A histidine, followed by a phenylalanine in a surface loop, marked one side of the binding site on a 3-hydroxyacyl-ACP dehydratase from Desulfuromonadales. Beside it lay a largely nonpolar helix and a strand. The binder was an 81-residue minibinder. All structures and binding effects described here were computed by a prediction model, not measured in a laboratory.

Target sequence: MSPLRRAIADSARGPVAVHETEQWSQEFAFAPDFLGFSGHFPGYPVVPAVVQVLTAQMLVEAVTGRPLRLTALDNAKFLIQLHPEDVITVRCRQKKVTAAAILYEGTLSVAAGVAASFQLALAEKDAGC

Starting binder sequence: PPLLSDYTKEEIRERLLKMLSIMDDDDIEVYLILIKFSIKEIRKELKEKKSSFSKISFLEYAYYFINLNKKDFLDWLRKKQ

Folding the sequences together gives this model.
Amino acid sequence: MSPLRRAIADSARGPVAVHETEQWSQEFAFAPDFLGFSGHFPGYPVVPAVVQVLTAQMLVEAVTGRPLRLTALDNAKFLIQLHPEDVITVRCRQKKVTAAAILYEGTLSVAAGVAASFQLALAEKDAGC
Amino acid sequence: PPLLSDYTKEEIRERLLKMLSIMDDDDIEVYLILIKFSIKEIRKELKEKKSSFSKISFLEYAYYFINLNKKDFLDWLRKKQ
Repeated sequence: MSPLRRAIADSARGPVAVHETEQWSQEFAFAPDFLGFSGHFPGYPVVPAVVQVLTAQMLVEAVTGRPLRLTALDNAKFLIQLHPEDVITVRCRQKKVTAAAILYEGTLSVAAGVAASFQLALAEKDAGC
Repeated sequence: PPLLSDYTKEEIRERLLKMLSIMDDDDIEVYLILIKFSIKEIRKELKEKKSSFSKISFLEYAYYFINLNKKDFLDWLRKKQ
């Protein structure tokens, strides 16, 4: 696990919750010393978009028990900046199975509303050459 | 909140290199997919608004996806013209 993914996993603030119709959520909060800020804005840390996407992918990996690879990203919107100690609800829902990947809808929400939304195409890493 | 115009290109480069140093190859692939998606979306919006932006550096796109949302990046680009 990369240093970034390790720091994301350590930022989980509760268990994975299972909902109807192949939907899952988990709460996160990123402490002021979260590695993923990496000195981005001295005095004004913001959770990077790449961290938001990785967090959603890692939720799917935790649910499926399998290492995954992102093959496509669609309909990505980043609407609210996320700051240290914001309580973030990460949600993923399985949408479609294709021959090459499974499509998931992912969101990150805070009290003020939906902070990010996107569609992920995820495939298993252990596919052969 | 800080704007992209508050930073030099060298400051942006240093922050990107620092973020890359904590990523493995799979994390970098996610980052590249995100950057490619963003470039396409920003180009579509610039064309729809008949904007005259001719070039946006790779570092500026990468910085957008680390730190700022699309609206702030487009507003920054408009001020630069």

The binder's second helix lay across the target's helix and strand, while its first and third helices met the loop carrying target His40 and Phe41. Each variant was made from, and compared with, the best design so far.

## Variant 1: positions 26, 33 and 67

Mutating Asp26 to Thr, Ile33 to Ala and Asn67 to Phe left predicted binding essentially unchanged. Thr26 could not keep the salt bridge to target Lys125, and Ala33 gave up most contact with target Leu70 through Leu73. Phe67 added target Pro48 to its neighbors, so gains may have offset losses.

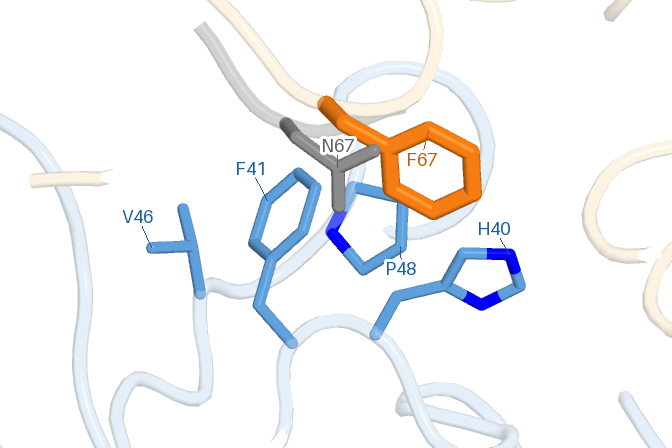
Asn67 to Phe near target His40, Phe41 and Pro48, with the old side chain gray, the new one orange and target residues blue. Throughout, dashed lines are the polar contacts of just the one model drawn; some don't hold up in repeat predictions, and the text doesn't count them.

## Variant 2: position 15

With Arg15 mutated to Tyr in the first helix, the design scored about the same. The ring rested against target Gly39 and His40 but lacked arginine's hydrogen bond to the Gly39 backbone, suggesting that this bond was dispensable.

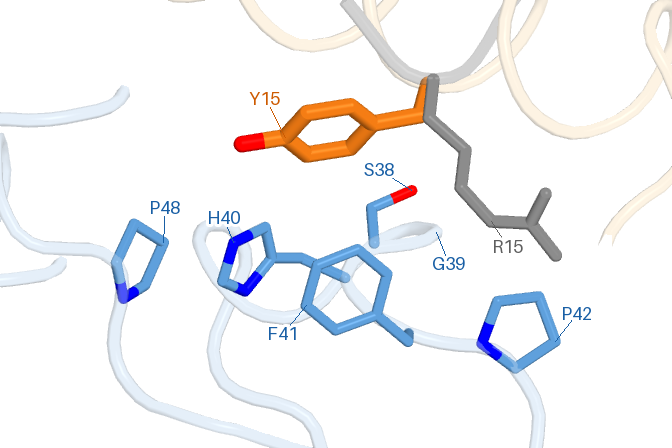
Arg15 to Tyr beside target Gly39, His40 and Pro42.

## Variant 3: positions 15, 26 and 33

Arg15 to Ala, Asp26 to Tyr and Ile33 to Thr together made no clear difference to the score. Ala15 only grazed the target loop, and Thr33 retained just target Leu70. Tyr26 traded target Lys125 for Arg69, which also formed a possibly compensating salt bridge with binder Glu29.

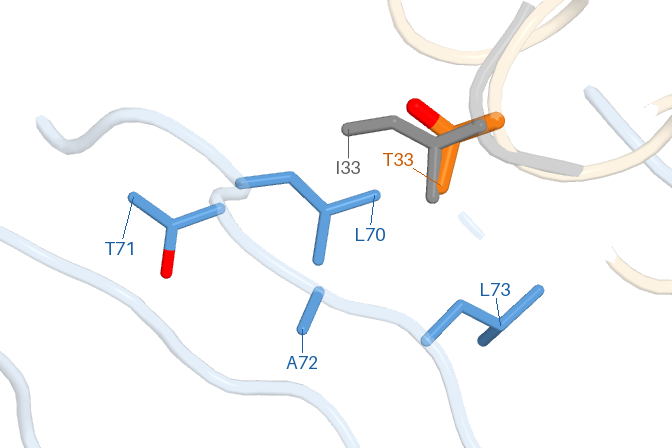
Ile33 to Thr beside target Leu70 through Leu73.

## Variant 4: position 31

Mutation of Tyr31 to Ser, in the second helix, was predicted to have little effect on binding. Contact with target Val50 nearly vanished, so the ring apparently contributed little. The starting design remained the best so far.

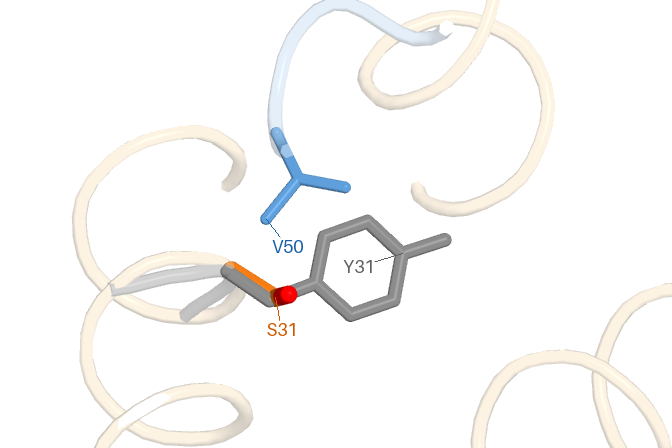
Tyr31 to Ser near target Val50.

## Variant 5: position 65

Changing Phe65 to Leu in the third helix was predicted to improve binding. Phenylalanine had scarcely reached target Ala49, whereas leucine sat against it and the two backbones formed a hydrogen bond. The binder's Asn67 backbone also bonded to target Gln81. The smaller side chain probably let this segment settle closer, and Leu65 was carried forward.

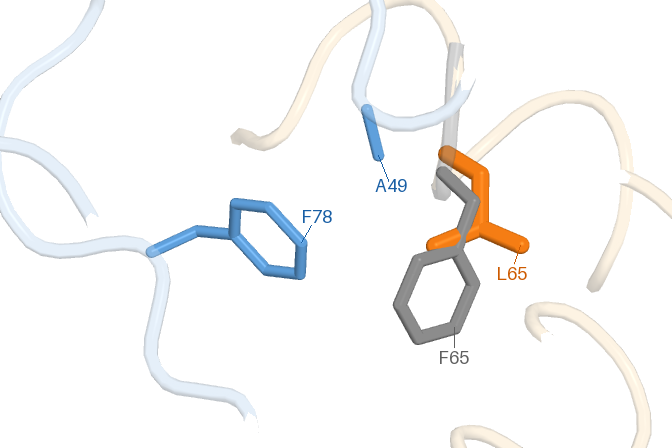
Phe65 to Leu near target Ala49 and Phe78.

## Variant 6: positions 3, 66 and 67

The combination of Leu3 to Asn, Ile66 to Ala and Asn67 to Pro was inferior by the score. Position 3 had no stable contact in either form, and Ala66 still met target His40. Pro67 touched target His40, Val46 and Pro48 but lost the bond to Gln81. Proline lacks a backbone NH and may have distorted the helix end, although its effect was not isolated.

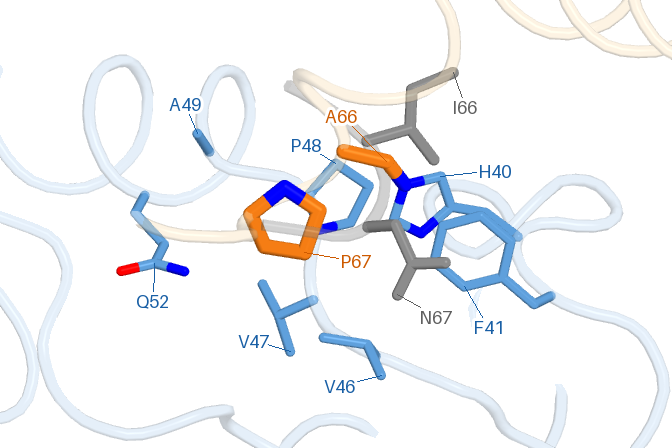
Asn67 to Pro and Ile66 to Ala near target His40, Val46 and Pro48, with the old binder overlaid on the new pose.

## Variant 7: positions 18, 19 and 65

Lys18 to Asn, Met19 to Phe and Leu65 back to Phe were jointly predicted to impair binding. Asn18 lost target Ser38, while Phe19 added target Gly36 and Val50. The backbone bonds to target Ala49 and Gln81 both disappeared, so undoing Leu65 plausibly accounted for some of the decline.

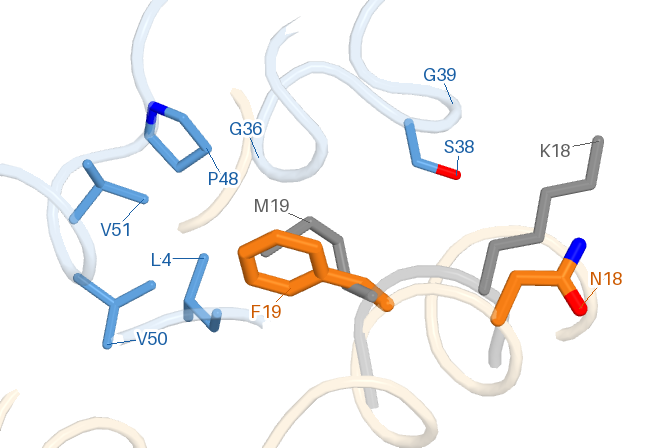
Met19 to Phe and Lys18 to Asn near target Gly36, Ser38, Pro48 and Val50.

## Variant 8: position 34

Mutating Leu34 to Phe was predicted to impair binding severely. From the second helix, leucine had fitted among target Ala49, Val50, Val53, Leu73 and Phe78. The ring lost both valines, and the binder's backbone bonds to target Ala49 and Gln81 broke. This nonpolar pocket appeared too tight for phenylalanine.

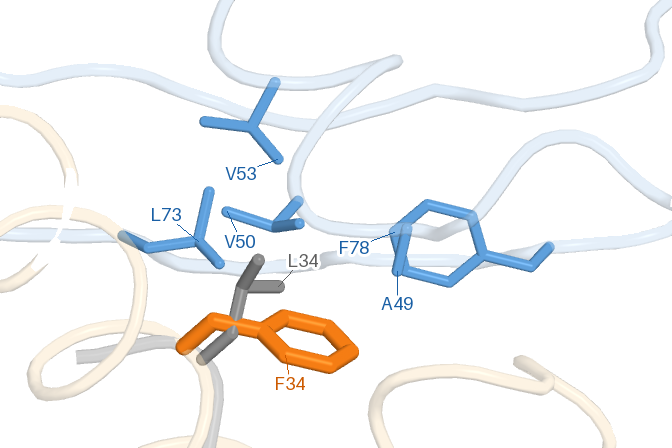
Leu34 to Phe among target Ala49, Val50, Val53, Leu73 and Phe78.

## Variant 9: positions 7, 31 and 65

A variant carrying Tyr7 to Lys, Tyr31 to Arg and Leu65 to Met was far inferior by the score. Lys7 left target Phe41, Arg31 only brushed target Val50, and Met65 lost target Ala49 as the binder shifted position. Charged side chains suit such nonpolar partners poorly, but the three effects could not be separated.

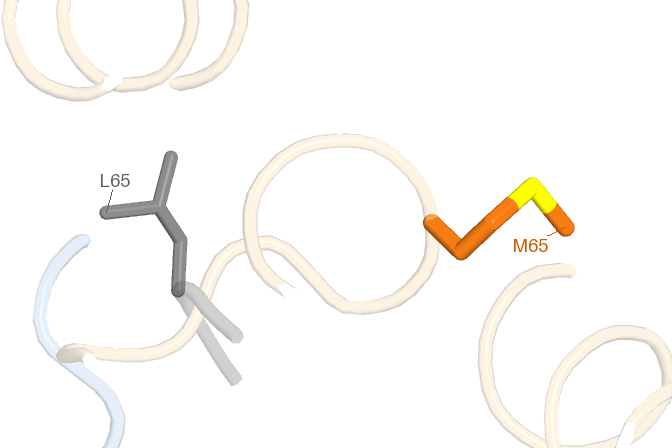
Leu65 to Met, with the old binder overlaid on the new pose and no target residue near enough to draw.

## Variant 10: position 15

Arg15 to Tyr, now in the presence of Leu65, was predicted to impair binding sharply. Tyrosine met target Gly39 and His40, where arginine had met His40 and Phe41. Binder Lys18 and Tyr63 lost contacts with that loop, and Leu65 lost its bond to target Ala49. The ring tolerated earlier may have conflicted with the fit that Leu65 allowed.

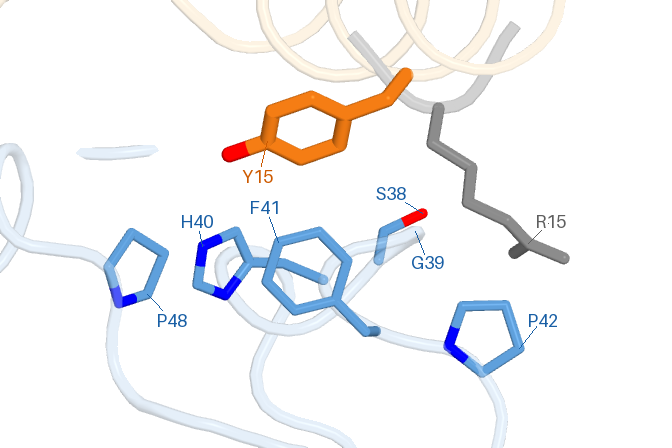
Arg15 to Tyr beside target Gly39, His40 and Phe41.

## Variant 11: position 37

Mutation of Phe37 to Arg gave a design that was inferior by the score. The ring had covered target Leu73 through Ala76, whereas arginine found no lasting partner, even in acidic Asp74. A new bond from binder Lys36 to the target Leu73 backbone apparently could not replace that coverage.

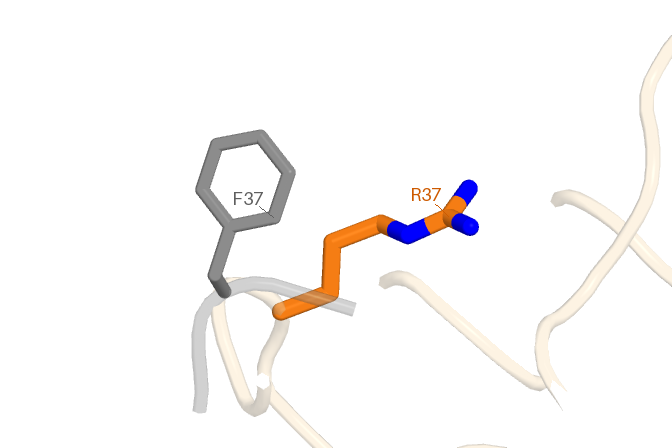
Phe37 to Arg, with the old binder overlaid on the new pose and no target residue within drawing range.

## Variant 12: positions 2, 34 and 37

Pro2 to Asp, Leu34 to Ala and Phe37 to Ala together were predicted to impair binding greatly. Asp2 lost target Phe41 and Tyr44, Ala34 kept only target Ala49, and Ala37 hardly reached the strand. The binder moved, plausibly because its second helix had lost two nonpolar anchors.

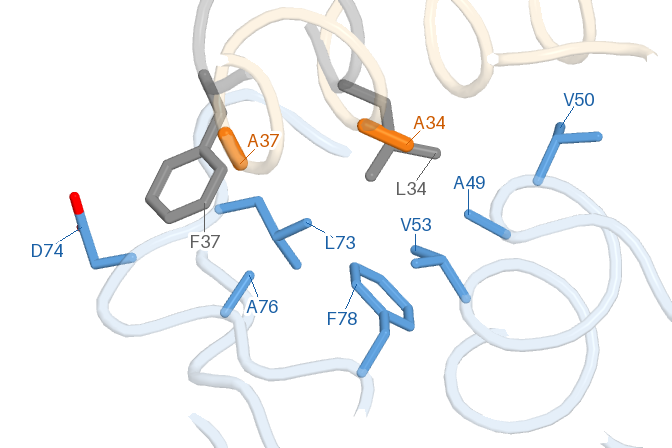
Leu34 to Ala and Phe37 to Ala near target Ala49, Val53, Leu73 and Phe78.

## Variant 13: position 15

Changing Arg15 to Leu left the score about level, and the mutation was not retained. Leucine kept target His40 and lost Phe41 without disturbing other contacts. Positive charge therefore seemed unnecessary here.

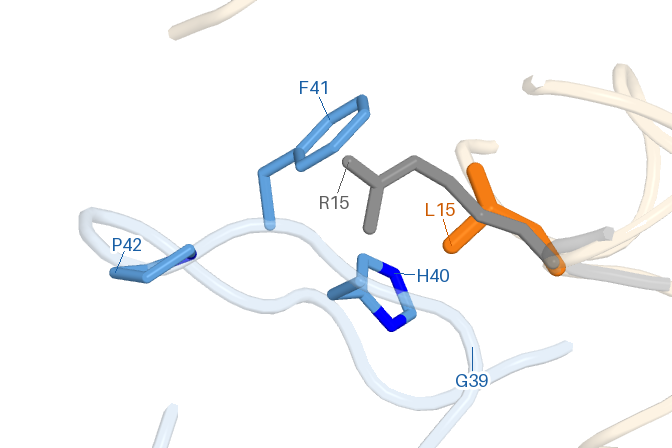
Arg15 to Leu beside target His40 and Phe41.

## Variant 14: positions 19, 22 and 31

With Met19 to Leu, Ile22 to Val and Tyr31 to Phe, the design was superior by the score, and all three were carried forward. Leu19 still met target Pro48, and Phe31 still met target Val50. Val22 kept target Leu4 and Leu35, including a backbone hydrogen bond to Leu4. The only addition was binder Met23 touching target Leu4, so the contacts did little to explain the gain or assign it to one mutation.

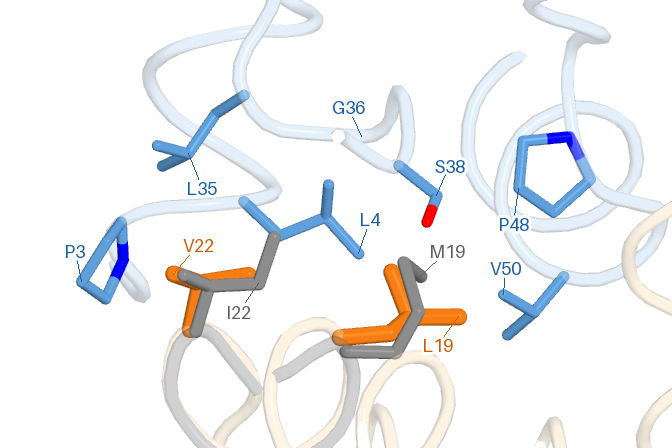
Ile22 to Val and Met19 to Leu near target Leu4, Leu35 and Pro48.

## Variant 15: positions 22, 67 and 68

Val22 back to Ile, Asn67 to Met and Leu68 to Phe made the design markedly inferior by the score. Ile22 added target Pro3, Met67 kept the bond to target Gln81, and Phe68 spread onto target Val46 through Pro48. However, binder Val30, Leu34 and Leu65 each lost a contact with the target helix. The added bulk may have displaced better-fitting groups.

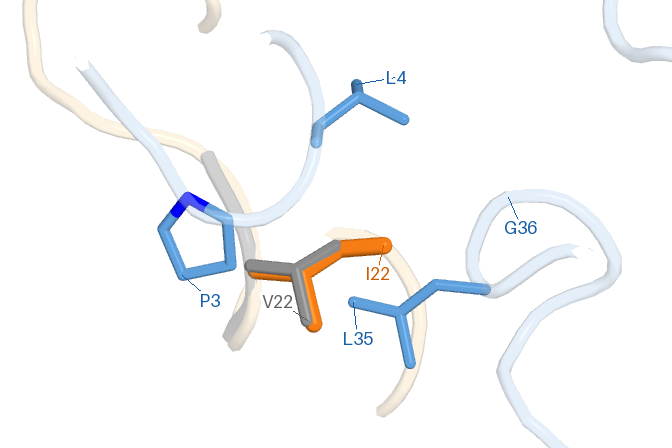
Val22 to Ile near target Pro3, Leu4 and Leu35.

## Variant 16: positions 33, 65 and 68

Ile33 to Trp, Leu65 to Met and Leu68 to Phe were collectively predicted to impair binding. Trp33 added target Ala72, and Phe68 kept target Ala49 and Phe78. Met65 lost the backbone bond to target Ala49, while binder Phe37 lost target Leu73 and Asp74, possibly crowded by the tryptophan one turn away.

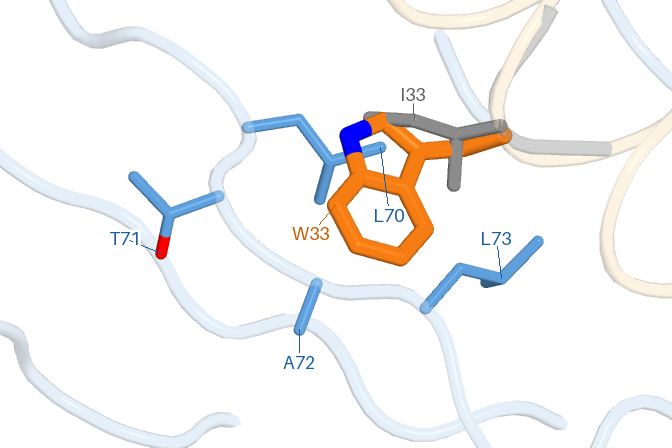
Ile33 to Trp beside target Leu70 through Leu73.

## Final design and target preferences

Variant 14 was the best overall, combining Met19 to Leu, Ile22 to Val, Tyr31 to Phe and Phe65 to Leu. It was far superior to the start by the score, and its interface was predicted with confidence.

Final binder sequence: PPLLSDYTKEEIRERLLKLLSVMDDDDIEVFLILIKFSIKEIRKELKEKKSSFSKISFLEYAYYLINLNKKDFLDWLRKKQ

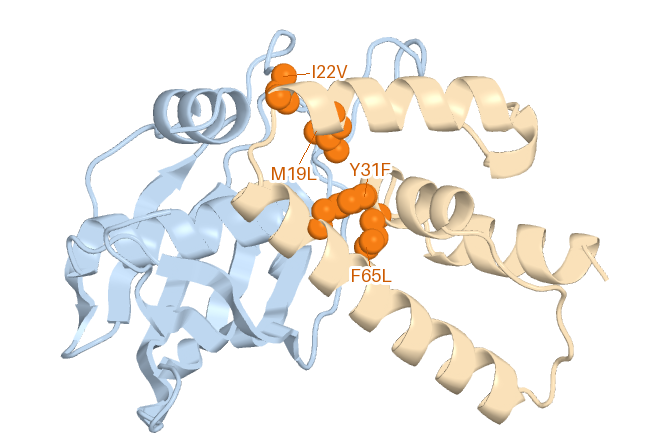
The final complex, with the target pale blue, the binder pale orange and side chains that differ from the start as orange spheres.

The predictions favored a closely fitted nonpolar core on the binder: leucine at 34 in the pocket between target Val50 and Phe78, phenylalanine at 37 over the target strand, and leucine at 65 for backbone bonding to target Ala49. Leu19, Val22 and Phe31 were favored as a set. Binder Val30 against the target helix and Asp27, paired with target Arg5, also supported the modelled interface but were never mutated. Binder positions 26, 31 and 33 appeared tolerant of smaller side chains in the starting design, and position 15 later accepted leucine.

The predictions disfavored phenylalanine at 34, arginine at 37, phenylalanine at 65, and tyrosine at 15 alongside Leu65. Met65, Pro67, Phe68 and the alanine pair at 34 and 37 appeared only in inferior combinations, so the evidence against each was weaker. Overall, the predictions favored side chains that preserved the core fit and backbone hydrogen bonds over larger ones that merely touched more of the target.